Engineer: The target is a ribosomal protein L5 domain protein from Bacillus: MNKAEKQEITGSFGEPEYEIQISRDGKKETYYAWLRGEDRRGWVQYKKAMYMLNEKDTEKLLDIFPNVSEQKEDEMQVSPLTEVTKKDLQITAFHIKTGDQNVNYTVRYTISQSLYNKLVKEQEYYLQLNFPEKVQKLIGAKESEIILGEKVKEGYKQYELHATVPIKSASESQLKSLETYYENYDLKILNSEKEKIGVFQNIIQIVKDYGEKMNFQR

The starting design is a 63-residue minibinder: NSSVTMELNPPEQLTVLDALARTFGRYAEDDGDARRAARWLRPLARDLRGVRVLVRAFFYPPQ

In silico complex, binder last:
Amino acid sequence: MNKAEKQEITGSFGEPEYEIQISRDGKKETYYAWLRGEDRRGWVQYKKAMYMLNEKDTEKLLDIFPNVSEQKEDEMQVSPLTEVTKKDLQITAFHIKTGDQNVNYTVRYTISQSLYNKLVKEQEYYLQLNFPEKVQKLIGAKESEIILGEKVKEGYKQYELHATVPIKSASESQLKSLETYYENYDLKILNSEKEKIGVFQNIIQIVKDYGEKMNFQR
Amino acid sequence: NSSVTMELNPPEQLTVLDALARTFGRYAEDDGDARRAARWLRPLARDLRGVRVLVRAFFYPPQ
């Protein structure tokens, strides 16, 4: 693209479909995007010039950006979820902390734009931890209570499960072991009718794999 | 309705950063603004700590 084409940007493209703001450490840069062209080519404006996205990146951005078209409105039907997979929900952190006669679990997760679109319409969902065999004896249960998932808020795709589970009795050594043993917890996802629609096995391994994926792509 | 804004999660941030850095990188030899943008974005894709990406989608009424 030559500099003359770079400088003739807004009159040819009309109003932008998206604004992208990227910031870190007090620095912010703004870009504008057109992703819905009939030729499947996306464009990004930076300053006074237009730059063409390839088709694959255009499709990836459309998959993760907010849905504002009339076509998406027709697809946003309110019906019970039937399945949640690793494409829909990514577990990003898992933490265990003991207190006086209880254990506190925190599971951080993110949801895809597709799942966000389904849940933001006030559809309820539930989460439940399955405990590893080593932990079940101390807790006295195979699984946690079913916990209402954090309500999906407009504009946010990151959420946390917090579960407090009573412990009948445990020595100080058993409490320390409980606080440090992360293997073989599973996370179940249930729909608004409390039907199981997803299971994430050994969630600490999922968190480790996620961390390695993010470090490798750096 | 004029717009909706979404804060992107880390994998989505990476997707945007990679797409933009790749795009501006293709123009970097002949376009100083593109070169500077690619130089800004690439390190962010390598270390997402402290990165925020907000995407605002605009609604335009039909004619």

Where does it sit?

Analyst: Its second strand pairs with the target's strand from Glu17 to Ser23. Its two helices cover the target's Tyr31, Tyr46 and Tyr51, and the first also meets the target helix carrying Leu61 and Ile64. All structures and binding outcomes here are computed, and none has been measured. Each candidate is compared with its parent, the best design so far.

Engineer: The binder's Asp33, in helix 2, touches target Tyr46 and forms a salt bridge with Lys47. Its Leu54, in strand 2, pairs backbones with target Gln21. How would D33E with L54F change the interaction?

Analyst: The predictions suggest it wouldn't. Those contacts all persist, probably because glutamate keeps the charge and strand pairing uses the backbone. The parent stays.

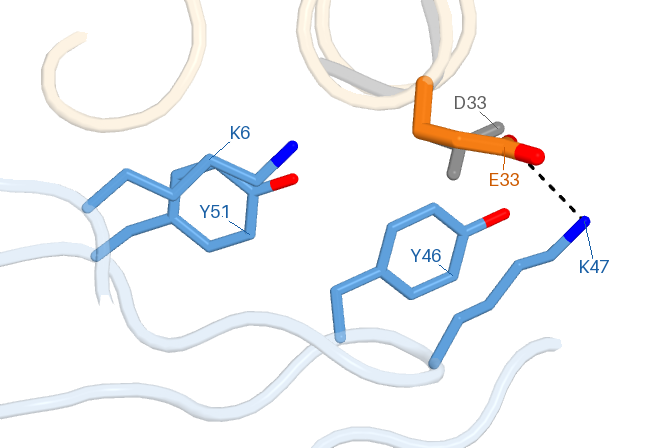
D33E near target Tyr46 and Lys47, with the old side chain gray, the new one orange and target residues blue. These views use one predicted model apiece and draw its polar contacts as dashes; the text goes by what most predictions agree on, which may be fewer bonds.

Engineer: The binder's loop residue Tyr60 rests on target Glu15 and hydrogen-bonds to Pro16's backbone. What happens to affinity with Y60N?

Analyst: Predicted affinity holds steady. Asparagine only grazes Glu15, so the ring's contacts appear dispensable. The change isn't kept.

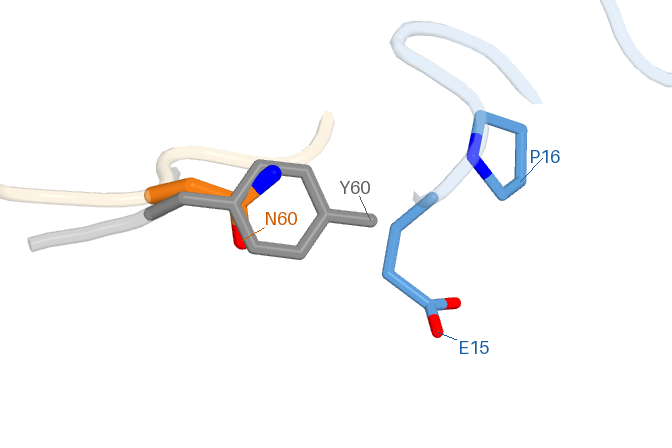
Y60N with target Glu15 and Pro16.

Engineer: Pro43, in the binder's helix 2, only brushes target Arg24. Does P43R make a better, worse or equivalent binder?

Analyst: A better one, by prediction, and it becomes the parent. Arginine also just brushes Arg24, while binder Leu41 and Val55 loosen against target Tyr31 and Tyr18, so contacts don't explain the gain. Removing a proline may steady the helix.

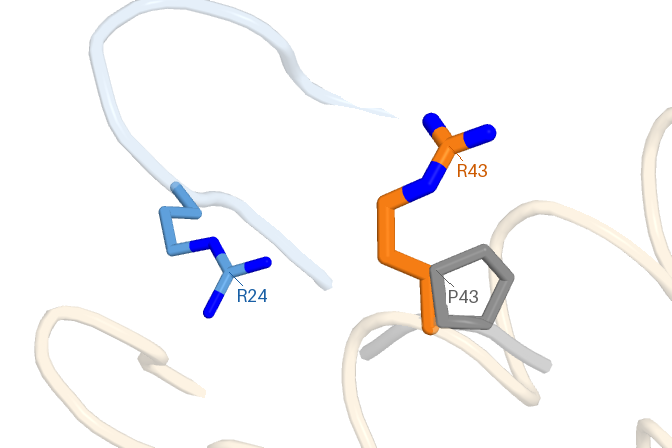
P43R beside target Arg24.

Engineer: The binder's Val51, in the loop before strand 2, lies against target Arg24. Should I prioritize V51K?

Analyst: There's no particular reason to, as modelled binding is about unchanged. Lysine keeps the contact but brings like charges together. Two binder backbone hydrogen bonds to Arg24 disappear, perhaps offset by packing gained elsewhere. The parent stays.

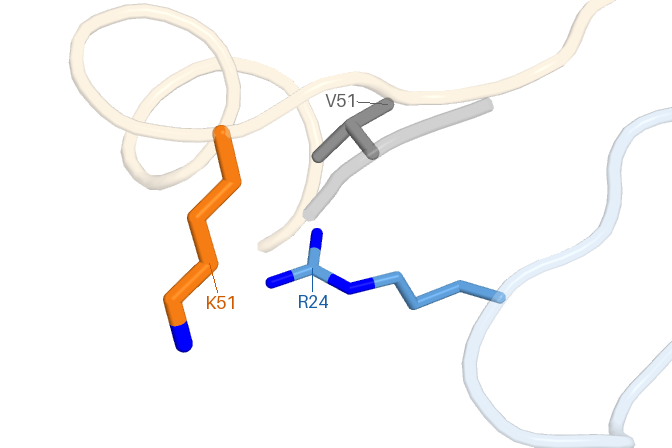
V51K beside target Arg24, with the old binder overlaid on the new pose.

Engineer: Binder Leu54 pairs with target Gln21, and binder Phe59, just past the strand, touches target Val68. Where does L54K with F59Y stand?

Analyst: Behind the parent in predicted binding, so it's dropped. Both contacts survive, leaving the loss unexplained. Each position becomes more polar, but neither can be singled out.

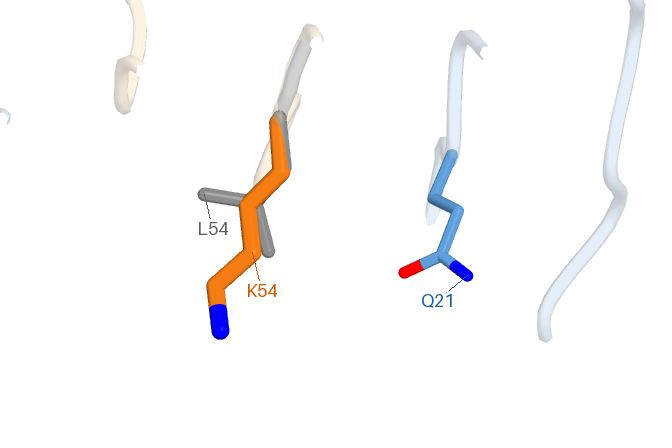
L54K with target Gln21.

Engineer: Asp18, in the binder's helix 1, has only slight contact with target Gln217. Does D18N bind more tightly or more loosely?

Analyst: More loosely, the predictions say, and it's set aside. Asparagine gains a hydrogen bond to Gln217's backbone, so an added bond needn't mean improvement. The negative charge may have suited the region around target Arg218.

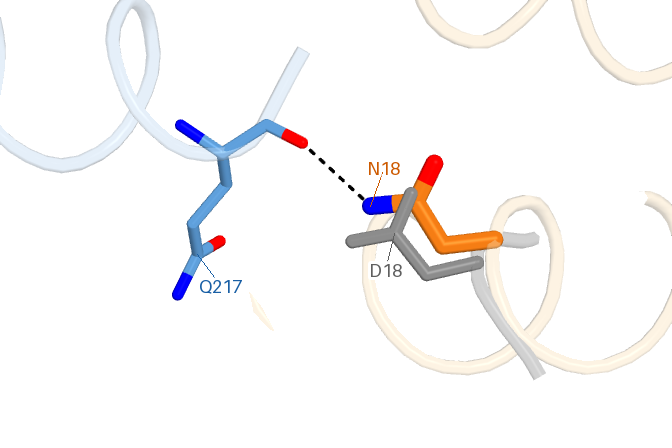
D18N with target Gln217.

Engineer: The binder's loop residue Arg49 bonds through its backbone to target Arg24, and Arg56 in strand 2 pairs with target Glu19. What would R49Y with R56H do to the interaction?

Analyst: It's expected to stay much the same, so the parent remains. Both backbone interactions persist, suggesting neither needs an arginine side chain.

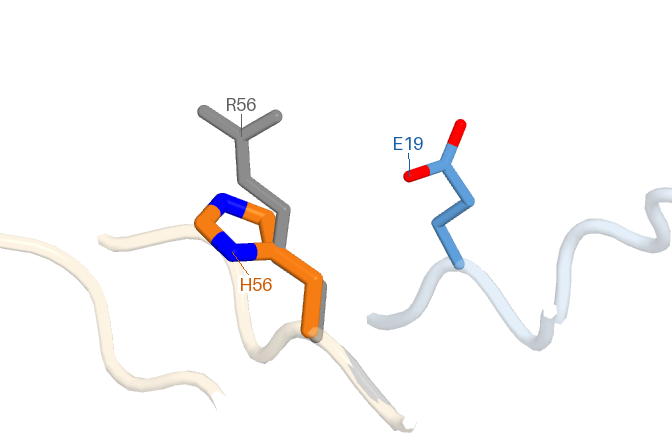
R56H with target Glu19.

Engineer: Asp31, in the loop between the binder's helices, nestles against target Tyr51 and hydrogen-bonds to it. How does affinity respond to D31E?

Analyst: Computed affinity falls, and Asp31 stays. Glutamate loses the bond and most of the contact. Its extra carbon probably carries the carboxylate out of position.

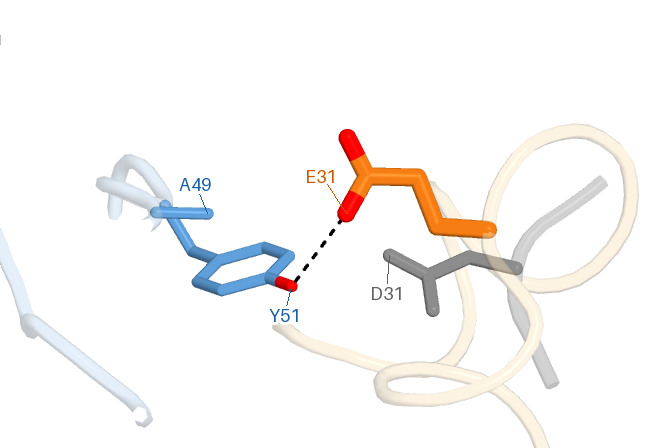
D31E near target Ala49 and Tyr51.

Engineer: Leu41, in the binder's helix 2, lightly touches target Ile22 and Tyr31, while binder Arg49 has that backbone bond to target Arg24. How do you rate L41S with R49A?

Analyst: As a worse binder in the modelling, so it's discarded. Alanine keeps the backbone bond, but serine has no lasting target contact. Since position 49 tolerated tyrosine, I suspect the lost leucine, which may also support the binder's core, though this pair can't establish that.

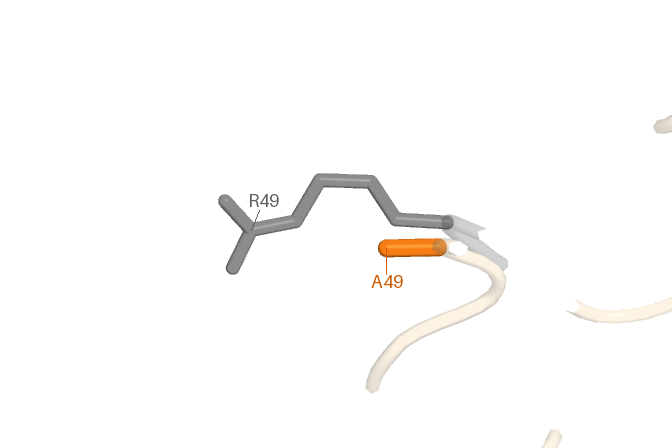
R49A, with no target residue close enough to draw.

Engineer: Glu7, in the binder's strand 1, pairs backbones with target Gly155. Its Tyr27, in helix 1, lies against target Lys6 and Tyr51 and bonds to Met52's backbone. Does E7Q with Y27R deserve priority?

Analyst: Not especially, since predicted binding is about the same. Glutamine keeps the pairing. Arginine loses the Met52 bond but still contacts Lys6 and Tyr51, its long chain perhaps standing in for the ring. Neither change is kept.

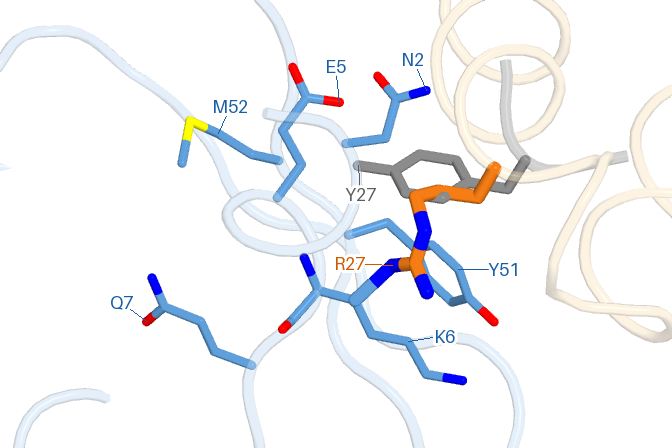
Y27R near target Lys6, Tyr51 and Met52.

Engineer: The binder's loop residue Leu48 skims target Arg24 and Met214. Where does L48F place against the parent?

Analyst: Behind it in expected binding, so leucine stays. Phenylalanine skims only Arg24, and binder Leu14 loses target Gln217, although binder Asp18 gains a salt bridge to target Arg218. The ring may fit poorly, but the contacts give no clear cause.

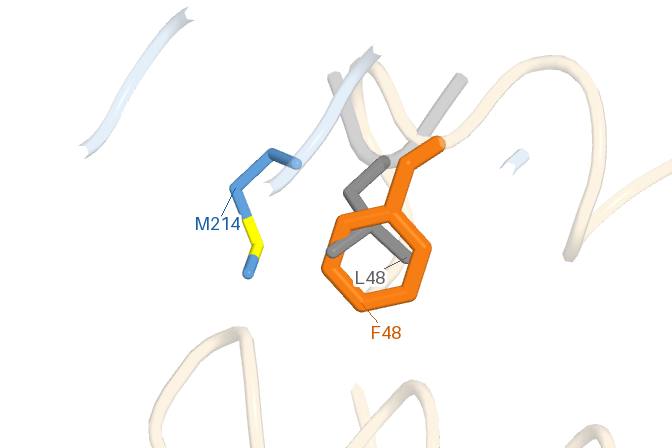
L48F near target Met214.

Engineer: In the binder's helix 1, Glu12 touches target Ile64 and forms a salt bridge with Lys157, while Thr15 meets target Lys60 and Ile64. Is binding tighter or looser with E12D and T15I?

Analyst: Tighter, by prediction, and this becomes the parent, retaining Arg43. Both new residues contact Ile64. The salt bridge and Lys60 contact go, as does strand 1's pairing with target Gly155. Isoleucine plausibly suits the hydrophobic Ile64 better than threonine, though this candidate can't separate the changes.

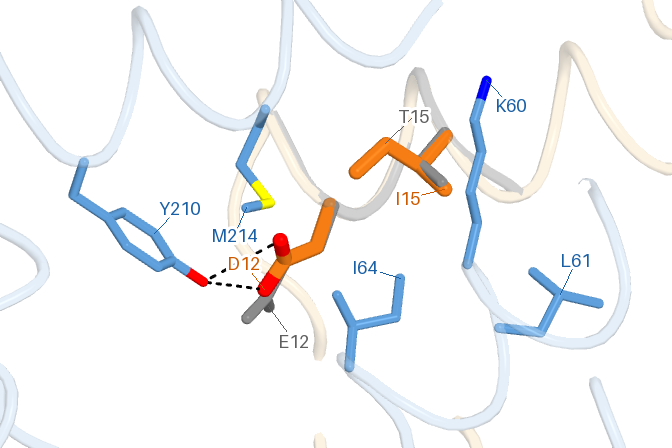
E12D and T15I near target Lys60, Leu61 and Ile64, with the old binder overlaid on the new pose.

Engineer: In the binder's strand 2, Arg52 pairs with target Ser23 and Val53 sits against target Ile22. How would R52Q with V53Y affect the interaction?

Analyst: It's predicted to weaken it greatly, so the parent stays. The pose shifts, neither new residue holds a target contact, and the preceding loop loses its backbone bonds to target Arg24. Tyrosine may be too bulky for valine's place, though glutamine could contribute.

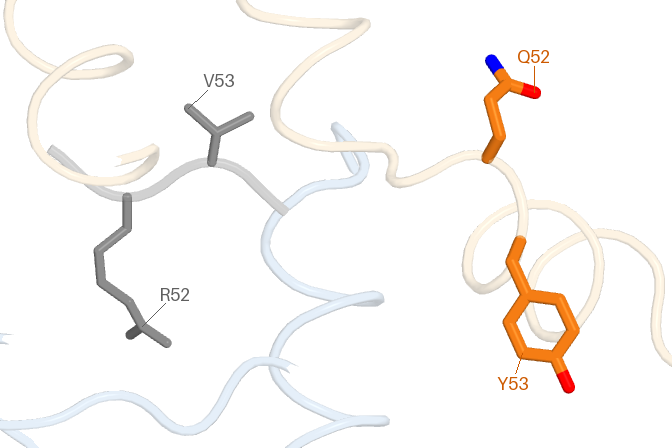
R52Q and V53Y, with the old binder overlaid on the new pose and no target residue close enough to draw.

Engineer: Besides Val53 on target Ile22, that binder strand has Ala57 against target Tyr18, Pro66 and Val68. What does affinity do with V53T and A57V?

Analyst: Modelled affinity falls, and both are dropped. The pose moves, with threonine leaving Ile22 to graze target Ser23 and Arg24, and valine meeting target Tyr18 and Phe65. Added polarity at 53, added bulk at 57, or both may unseat the strand.

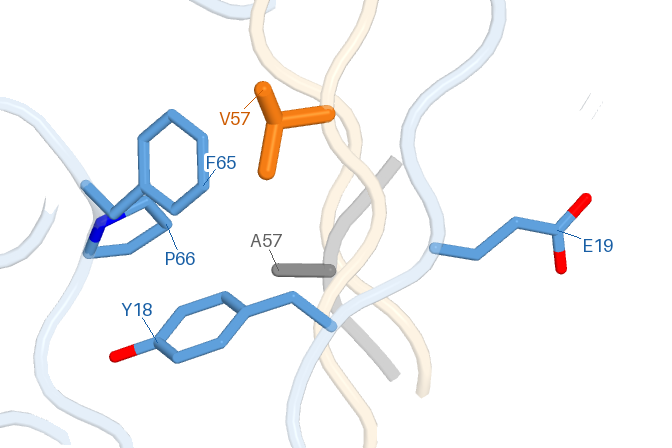
A57V near target Tyr18, Phe65 and Pro66, with the old binder overlaid on the new pose.

Engineer: Binder Leu41 grazes target Ile22 and Tyr31, and binder Phe59 touches target Val68. Is L41K with F59R better, worse or equivalent?

Analyst: Worse in predicted binding, so it isn't kept. Arginine still reaches Val68, but lysine makes no stable target contact, and binder Asp31 loses its bond to target Tyr51. Both positions may prefer hydrophobic residues, although neither has been changed alone.

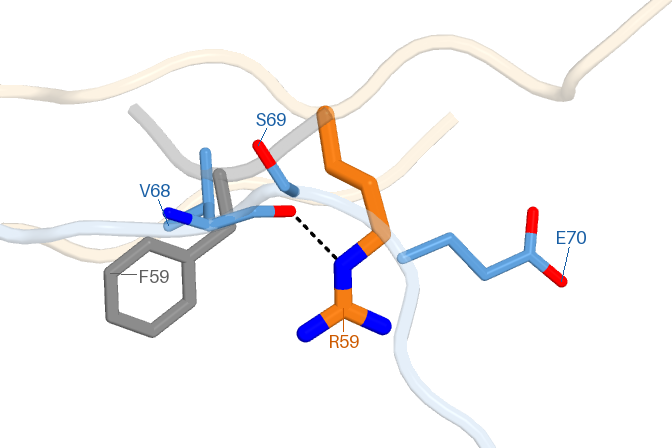
F59R near target Val68, Ser69 and Glu70.

Engineer: Binder Asp12 touches target Ile64, and binder Leu54 pairs with target Gln21. Should D12E with L54F be a priority?

Analyst: There's no particular reason, with computed binding about level, so the parent stays. Phenylalanine keeps the pairing, while the salt bridge to target Lys157 and strand 1's pairing with target Gly155 return without evident benefit. As L54F also appeared in an earlier neutral pair, this points to T15I as the likelier source of the gain with E12D.

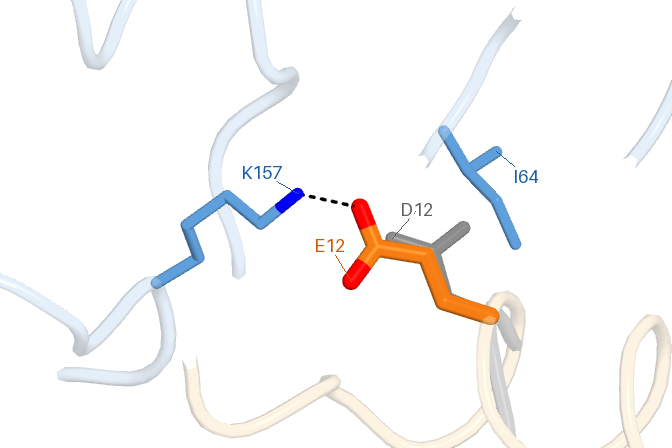
D12E with target Ile64 and Lys157, with the old binder overlaid on the new pose.

Engineer: Which design is best overall?

Analyst: The one carrying E12D, T15I and P43R, which has a confidently modelled interface and is predicted to bind far better than the start: NSSVTMELNPPDQLIVLDALARTFGRYAEDDGDARRAARWLRRLARDLRGVRVLVRAFFYPPQ

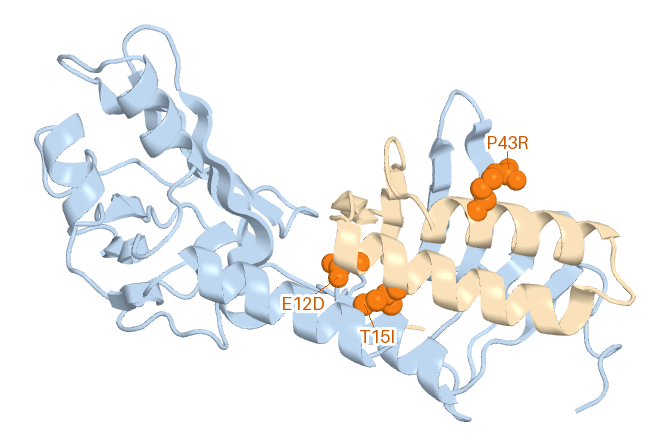
The final complex, with the target pale blue, the binder pale orange and side chains that differ from the start as orange spheres.

Engineer: What does this target want from a binder?

Analyst: The predictions favor a paired strand backed by hydrophobic helix surfaces. Binder positions 52, 54, 56 and 58 supply backbone bonds, with some side-chain freedom at 54 and 56. Between them, compact nonpolar Val53 and Ala57 suit target Ile22 and Tyr18.

In helix 1, they favor isoleucine at 15 against target Ile64, with either acidic residue at 12. Binder Val16, Leu20 and Phe24 cover the target's Leu61, Tyr31 and tyrosines 46 and 51, though alternatives there are untested. They also favor Asp31 for reaching target Tyr51, Asp18 over asparagine, and arginine over proline at 43.

They disfavor lengthening Asp31, putting phenylalanine at 48 and, judging from paired changes, making 41 or 59 more polar. Above all, they argue against bulk or polarity on the strand's packing face, where both candidates shift the pose and lose predicted affinity.